A loop phenylalanine, flanked by a proline and an aspartate further along the chain, marked the binding site on the target, bacterial L-rhamnose mutarotase. The binder was a nanobody (VHH). All structures and effects on binding here were a prediction model's estimates, presumably sensible but never measured.

Target sequence: MLRKAFVMSVFPDSHDEYQRRHNPIWPELAEVLKNHGAHHYSIFLDKQRNLLFGYVEVESEARWEAIAQTDVCQRWWKHMGDVMPSNPDNSPISDALDPVFYLD

Starting nanobody: ELQLVESGGGLVQAGGSLTVSCAASGDINRIYKMGWSRQAPGKERELVAEITRGGRTNYADTVKGRFTISRDNAKNTLYLQMNSLKPEDTAMYYCAATYYSNLRLLYHWGQGTQVTVSG

A model of the two together, with the target as the first chain:
């Protein structure tokens, strides 16, 4: 499996709401993520810097990218727009992180 | 790009009311908060009012109870309703936004609209 890490932002006054919406995420979104081969998906919050650090293991880069085309994902992104900055297509602003260490 | 265009300034008599507007376009999904600042001739710019994406507001003490900030999300437009206007409210009023460029919060402001209170 491929390991992916990324960083996003949450609005400074929206930390609690961001957490509330992910506990739990929509059941339909969880199913889409699993059906597209996403595993061990976790998101960590740096409260001081308003940063969200995501980690996920994916079976295929192409299947991971296909999640963006699903109706459920697009509705989720729109839903999240009032708690985090996003692109014109409503996807979260994010930067990919480079792997620098792994211990099996 | 983010663009902010103010309108609605003008001449009004003391005690009167005026609404100024700010239309936002471009990268609007990157905006965390918007607000109004003002600058009178020979004075430093001062914050007047602001509203966050989540709806939290903040007002300068000099305008509390007289001014109301609001936004219309369908029109992407910020408003400042100014009531009980005084000559000391005369200033250039600037729409401003705190917005994300990548993962950093930056500041952007428009060209301003003049409010002049006579009497």
């Amino acid at each position: 499996m491929l390991r992916k890490a990324f960083v996003m932002s949450v609005f400074p006054d929206s930390h609690d709401e961001y957490q509330r919406r992910h506990n739990p995420i929509w059941p339909e979104l969880a199913e889409v993520l699993k059906n597209h081969g996403a595993h061990h998906y976790s998101i960590f919050l740096d409260k001081q810097r308003n940063l969200l650090f995501g980690y996920v293991e994916v079976e295929s880069e192409a299947r991971w990218e296909a999640i963006a085309q699903t109706d459920v994902c697009q509705r989720w992104w729109k839903h999240m727009g009032d708690v985090m900055p996003s692109n014109p297509d409503n996807s979260p602003i994010s930067d990919a992180l480079d792997p620098v260490f792994y211990l099996d | 790009e983010l663009q902010l265009v103010e309108s609605g300034g003008g001449l009004v008599q003391a005690g009167g009311s005026l609404t100024v507007s700010c239309a936002a376009s471009g990268d609007i999904n990157r905006i965390y908060k918007m607000g109004w600042s003002r600058q009178a001739p020979g004075k430093e710019r001062e914050l007047v009012a602001e509203i966050t994406r989540g709806g939290r507001t903040n007002y300068a003490d000099t305008v509390k109870g007289r001014f109301t900030i609001s936004r219309d999300n369908a029109k992407n437009t910020l408003y400042l309703q100014m009531n009980s206007l005084k000559p000391e409210d005369t200033a250039m009023y600037y729409c401003a936004a705190t917005y994300y460029s990548n993962l950093r919060l930056l500041y952007h402001w428009g060209q301003g609209t003049q409010v002049t209170v006579s009497g």

Numbering ran sequentially along each chain, without an antibody scheme. In the starting model, that phenylalanine, target Phe11, touched binder Tyr32 in CDR1, Arg53 in CDR2 and Tyr100 in CDR3. Each candidate carried one mutation of the best nanobody so far, called the template.

## Candidate 1: p.Asn29Ser

Binder Asn29, in CDR1, lay against target Ser86, shared a backbone-to-backbone hydrogen bond with it, and also bonded to the Asn87 backbone. For predicted binding, p.Asn29Ser was severely detrimental. The nanobody could no longer be placed reliably, perhaps because serine was too short to secure that loop.

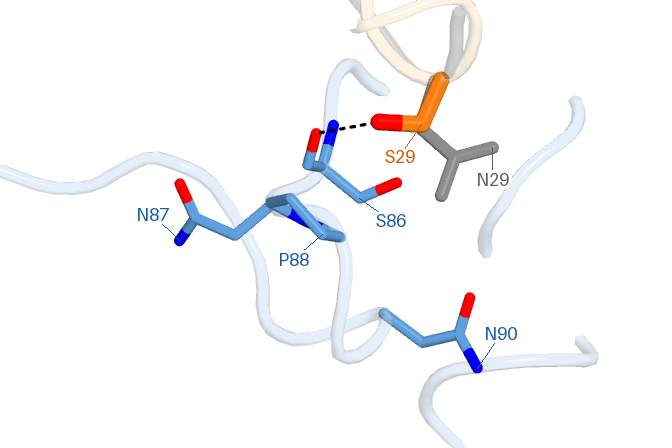
The p.Asn29Ser mutation, with the old side chain gray, the new one orange, and target residues including Ser86 and Asn87 blue. These views use one predicted model apiece and draw its polar contacts as dashes; the text goes by what most predictions agree on, which may be fewer bonds.

## Candidate 2: p.Tyr100Phe

Binder Tyr100 rested on target Ser9, Phe11 and Pro85. With p.Tyr100Phe, which removed its hydroxyl, the nanobody was predicted to bind more tightly and became the template. The ring kept the same partners, while binder Leu103 picked up target Leu51. A small repacking of CDR3 may have helped, but the contacts at position 100 did not explain the gain.

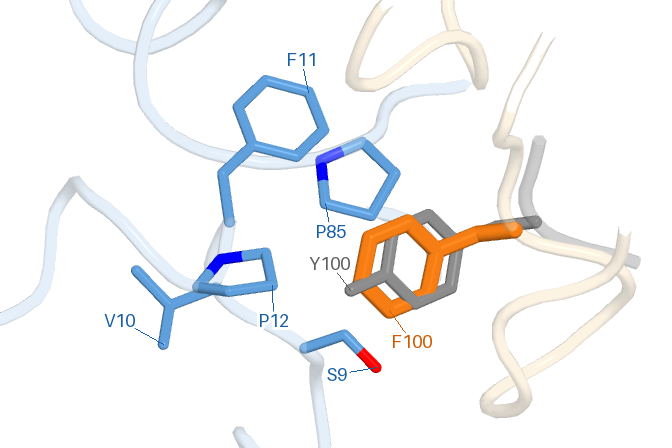
Close-up of p.Tyr100Phe with target Ser9, Phe11 and Pro85.

## Candidate 3: p.Asn29Ser

On the Phe100 template, binder Asn29 still held target Ser86 and the Asn87 backbone. Here p.Asn29Ser amounted to a steep downgrade in modelled binding. Again no dependable arrangement emerged, suggesting that the CDR3 change could not make up for losing the amide.

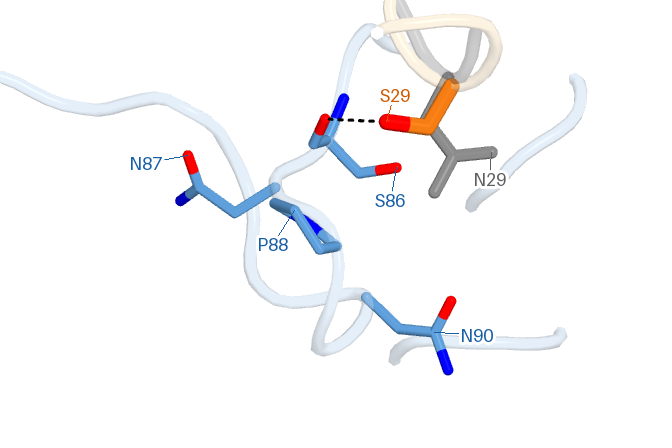
The p.Asn29Ser mutation beside target Ser86, Asn87 and Pro88.

## Candidate 4: p.Leu105Phe

Binder Leu105, in CDR3, only grazed target Pro12. With p.Leu105Phe swapped in, the nanobody ended up a stronger predicted binder, and the mutation was carried forward. The new ring lay against target Phe11, Pro12 and Pro85. Nearby, binder Phe100 traded target Phe11 for Ile93, binder Leu103 left target Met8, and binder Thr52 settled against target Asp13. Aromatic faces pack well against proline and other aromatics, so phenylalanine probably covered a nonpolar patch that leucine had hardly reached.

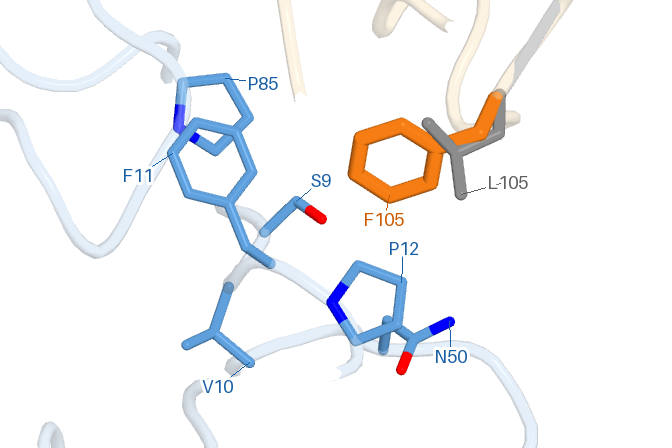
Close-up of p.Leu105Phe with target Phe11, Pro12 and Pro85.

## Candidate 5: p.Arg30Leu

Binder Arg30, in CDR1, leaned on target Ile93. For computed binding, p.Arg30Leu was highly detrimental. The model found no convincing complex. Although leucine is a natural partner for isoleucine, arginine's reach or polar tip apparently mattered more. Arg30 had hydrogen-bonded to target Asn87 in the starting design, though not in this template.

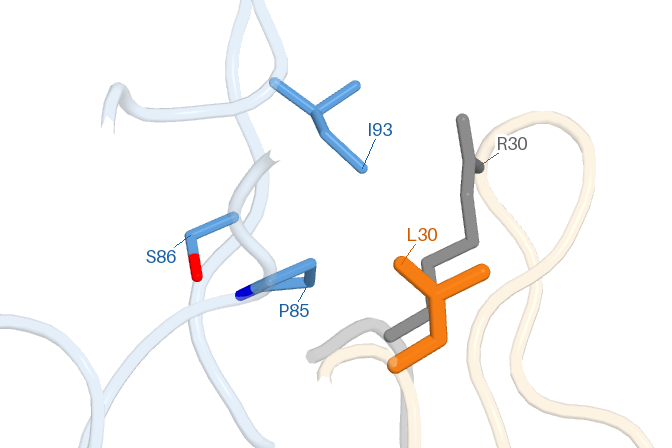
The p.Arg30Leu mutation near target Pro85, Ser86 and Ile93.

## Candidate 6: p.Phe105Glu

Binder Phe105 covered target Phe11, Pro12 and Pro85. As for p.Phe105Glu, this candidate was expected to bind far more loosely. Its position on the target was uncertain. Glutamate likely both gave up the ring packing and brought a charge to a surface unable to pair with it.

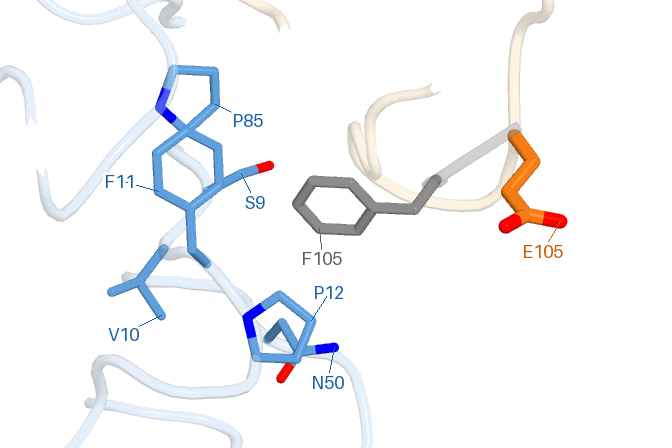
Target Phe11, Pro12 and Pro85 around binder p.Phe105Glu.

## Candidate 7: p.Arg53Met

Binder Arg53, in CDR2, lay along target Phe11 and Asp82. The p.Arg53Met mutation counted as a downgrade to predicted binding. Methionine touched both residues too, but binder Thr52 lost its packing against target Asp13. Methionine may have mimicked arginine's hydrocarbon stem while lacking the positive charge suited to this acidic area.

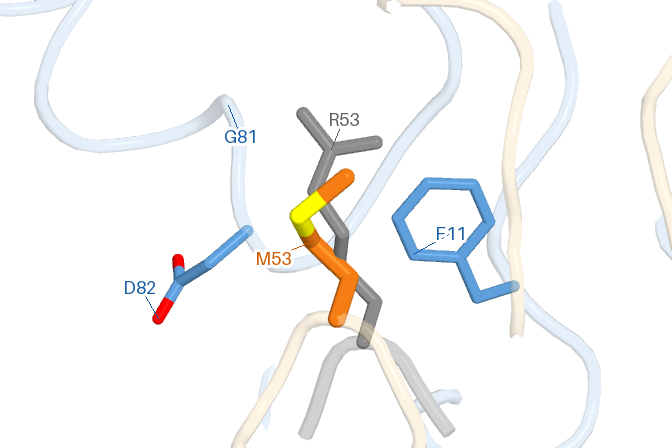
Close-up of p.Arg53Met with target Phe11, Gly81 and Asp82.

## Candidate 8: p.Phe105Ile

The ring of binder Phe105 spanned target Phe11, Pro12 and Pro85. Swapping in p.Phe105Ile left a much weaker binder in the prediction. Isoleucine made no consistent contact with the target, and binder Phe100 moved from target Ile93 back to Phe11. Hydrophobicity alone seemed insufficient: like leucine, isoleucine lacked the ring's length and flat face.

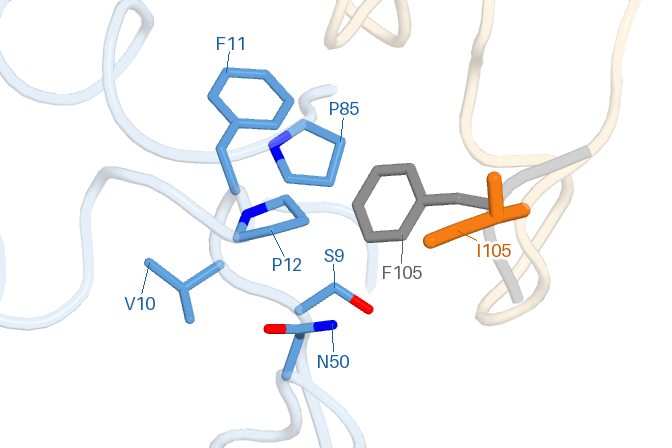
The p.Phe105Ile mutation with target Phe11, Pro12 and Pro85.

## Candidate 9: p.Phe100Leu

Binder Phe100 sat against target Ser9, Pro85 and Ile93. For modelled binding, p.Phe100Leu was about neutral, and the template kept phenylalanine. Leucine reached the same partners, although binder Arg56 lost touch with target Asp13. With binder Phe105 present, position 100 appeared to be served by nonpolar bulk, aromatic or not.

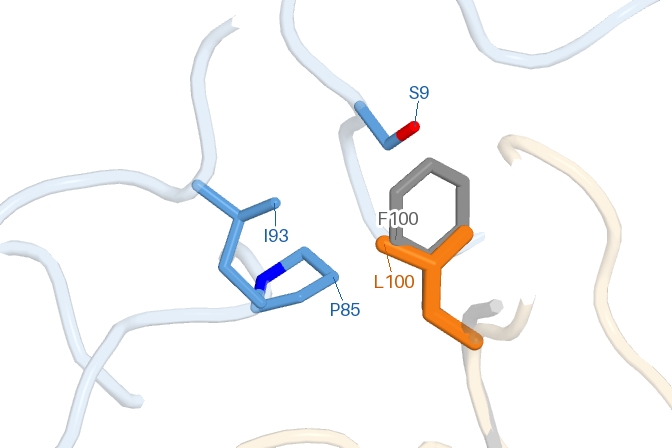
Target Ser9, Pro85 and Ile93 around binder p.Phe100Leu.

## Candidate 10: p.Phe105Arg

Binder Phe105 faced the rings of target Phe11, Pro12 and Pro85. With p.Phe105Arg, the nanobody was computed to bind much more loosely. No trustworthy placement resulted. Arginine offered length, but this nonpolar patch seemed no more hospitable to a positive charge than to a negative one.

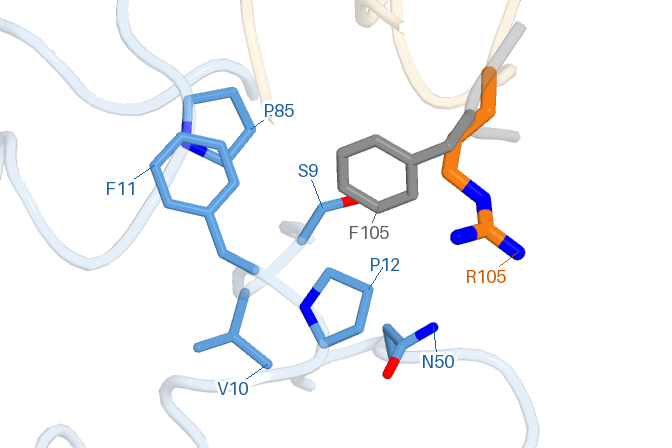
Close-up of p.Phe105Arg with target Phe11, Pro12 and Pro85.

## Candidate 11: p.Arg30Val

Binder Arg30 had target Ile93 as its packing partner. The predictions cast p.Arg30Val as a downgrade to binding. Valine merely brushed target Phe11, Pro85, Ser86 and Ile93, and binder Phe105 slipped off target Pro85. Valine was probably too short to pack firmly, though why it cost less than leucine remained unclear.

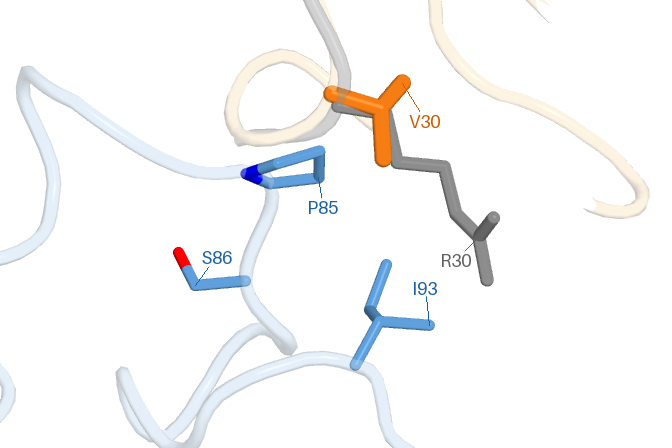
The p.Arg30Val mutation beside target Pro85, Ser86 and Ile93.

## Candidate 12: p.Asn29Thr

Binder Asn29 hydrogen-bonded to the backbone of both target Ser86 and Asn87. Once p.Asn29Thr was swapped in, the nanobody ended up a far weaker predicted binder. Threonine kept the backbone pairing with target Ser86 and made another bond to that residue's backbone, but lost the packing there and the bond to Asn87. A short hydroxyl side chain presumably could not match the amide's reach.

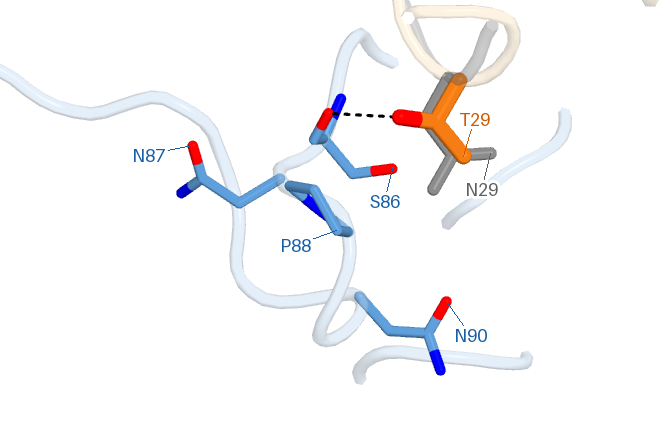
Close-up of p.Asn29Thr with target Ser86 and Asn87.

## Candidate 13: p.Arg30Tyr

The flexible side chain of binder Arg30 met target Ile93. For expected binding, p.Arg30Tyr was strongly detrimental. The complex was too uncertain for its contacts to be read. Taken with leucine and valine, this suggested that bulk could not replace arginine's combination of length, flexibility and charge.

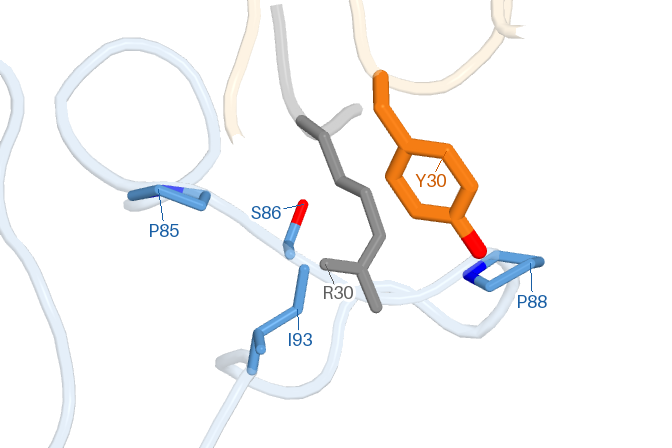
Target Pro85, Ser86, Pro88 and Ile93 around binder p.Arg30Tyr.

## Candidate 14: p.Asn29Phe

Binder Asn29 fitted against the target loop at Ser86 and Asn87. In the case of p.Asn29Phe, modelled binding was far looser. The nanobody had no well-defined place on the target. Phenylalanine offered no side-chain hydrogen bonds and may also have crowded the backbone pairing.

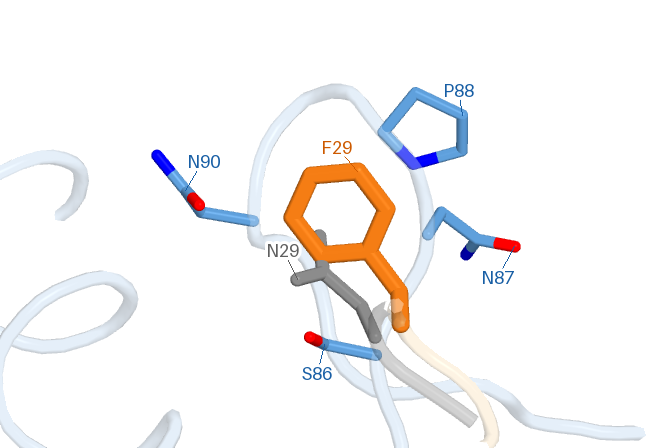
The p.Asn29Phe mutation near target Ser86, Asn87 and Pro88.

## Candidate 15: p.Gly54Arg

Binder Gly54, in CDR2, made only glancing contact with target Asp13. The p.Gly54Arg mutation came out as an upgrade to predicted binding and joined the template. Arginine lay against target Glu17 and formed a salt bridge with Asp82. It also came near the like charge of target Arg21, but reaching the acidic residues apparently outweighed that repulsion.

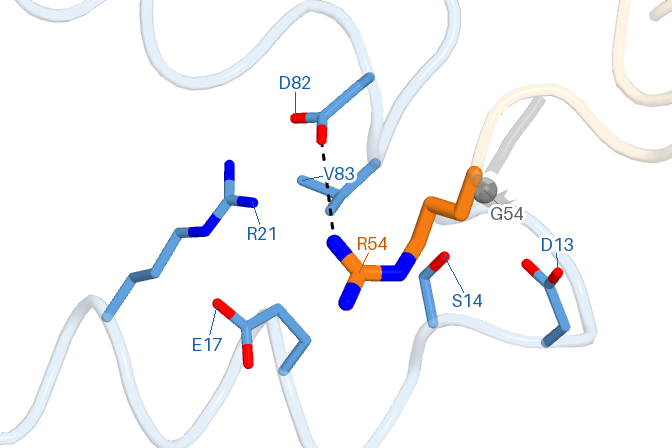
Close-up of p.Gly54Arg with target Asp13, Glu17, Arg21 and Asp82.

## Candidate 16: p.Phe100Tyr

On the Arg54 template, binder Phe100 contacted target Ser9, Pro85 and Ile93. With the hydroxyl restored by p.Phe100Tyr, the nanobody was predicted to bind about like the template, which stayed unchanged. Tyrosine kept the same partners. Phenylalanine's earlier advantage thus seemed to depend on context, perhaps fading once binder Phe105 had taken over the contact with target Phe11.

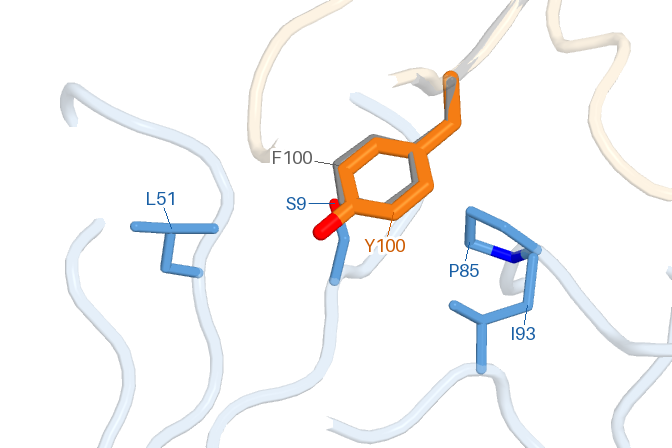
The p.Phe100Tyr mutation with target Ser9, Pro85 and Ile93.

## Candidate 17: p.Asn29Ser

Binder Asn29 retained its hold on target Ser86 and Asn87 in this template. Here p.Asn29Ser was a downgrade to computed binding, though milder than on earlier templates, and was not kept. Serine bonded to the backbone of target Ser86 but, like threonine, lost the packing and the Asn87 bond. The added CDR2 and CDR3 contacts may have held the nanobody in place despite that loss.

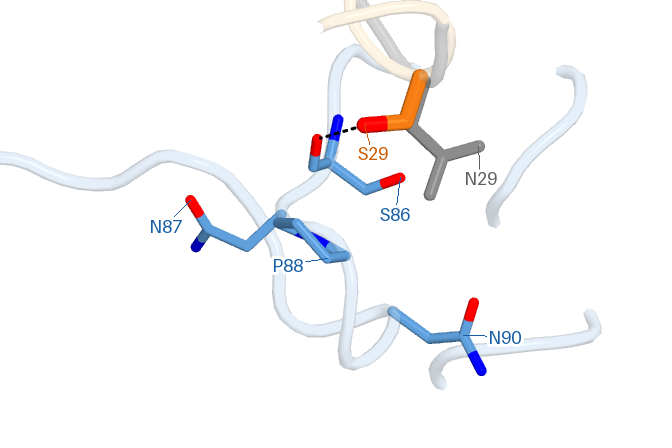
Target Ser86, Asn87 and Pro88 beside binder p.Asn29Ser.

## The best design and the target's preferences

The top-ranked nanobody carried p.Gly54Arg + p.Tyr100Phe + p.Leu105Phe. It was predicted to bind far better than the start, with a confidently modelled interface.

Its sequence: ELQLVESGGGLVQAGGSLTVSCAASGDINRIYKMGWSRQAPGKERELVAEITRRGRTNYADTVKGRFTISRDNAKNTLYLQMNSLKPEDTAMYYCAATYFSNLRFLYHWGQGTQVTVSG

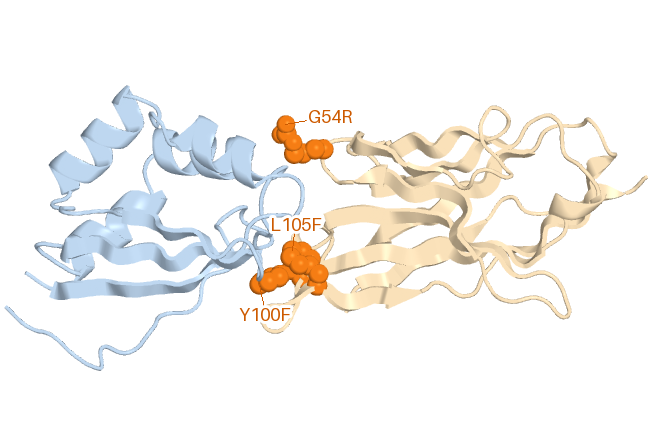
The whole final complex, with the target pale blue, the binder pale orange, and side chains that differ from the start as orange spheres.

The predictions favored a nonpolar center with polar anchors around it. In CDR3, position 105 did best with phenylalanine over target Phe11, Pro12 and Pro85. Position 100 was more forgiving, accepting phenylalanine, leucine or tyrosine once that ring was present. In CDR1, asparagine at 29 suited the target backbone at Ser86 and Asn87, and arginine at 30 beat every replacement tried beside target Ile93. In CDR2, arginines at 53 and 54 suited the acidic area around target Asp82. Binder Tyr32, Thr52, Arg56 and Leu103 also made contact but were never varied.

The predictions argued against charged or branched aliphatic residues at binder position 105, short hydroxyl or bulky aromatic side chains at 29, and trading the arginine at 30 or 53 for a more hydrophobic residue, even where its contacts looked like simple packing.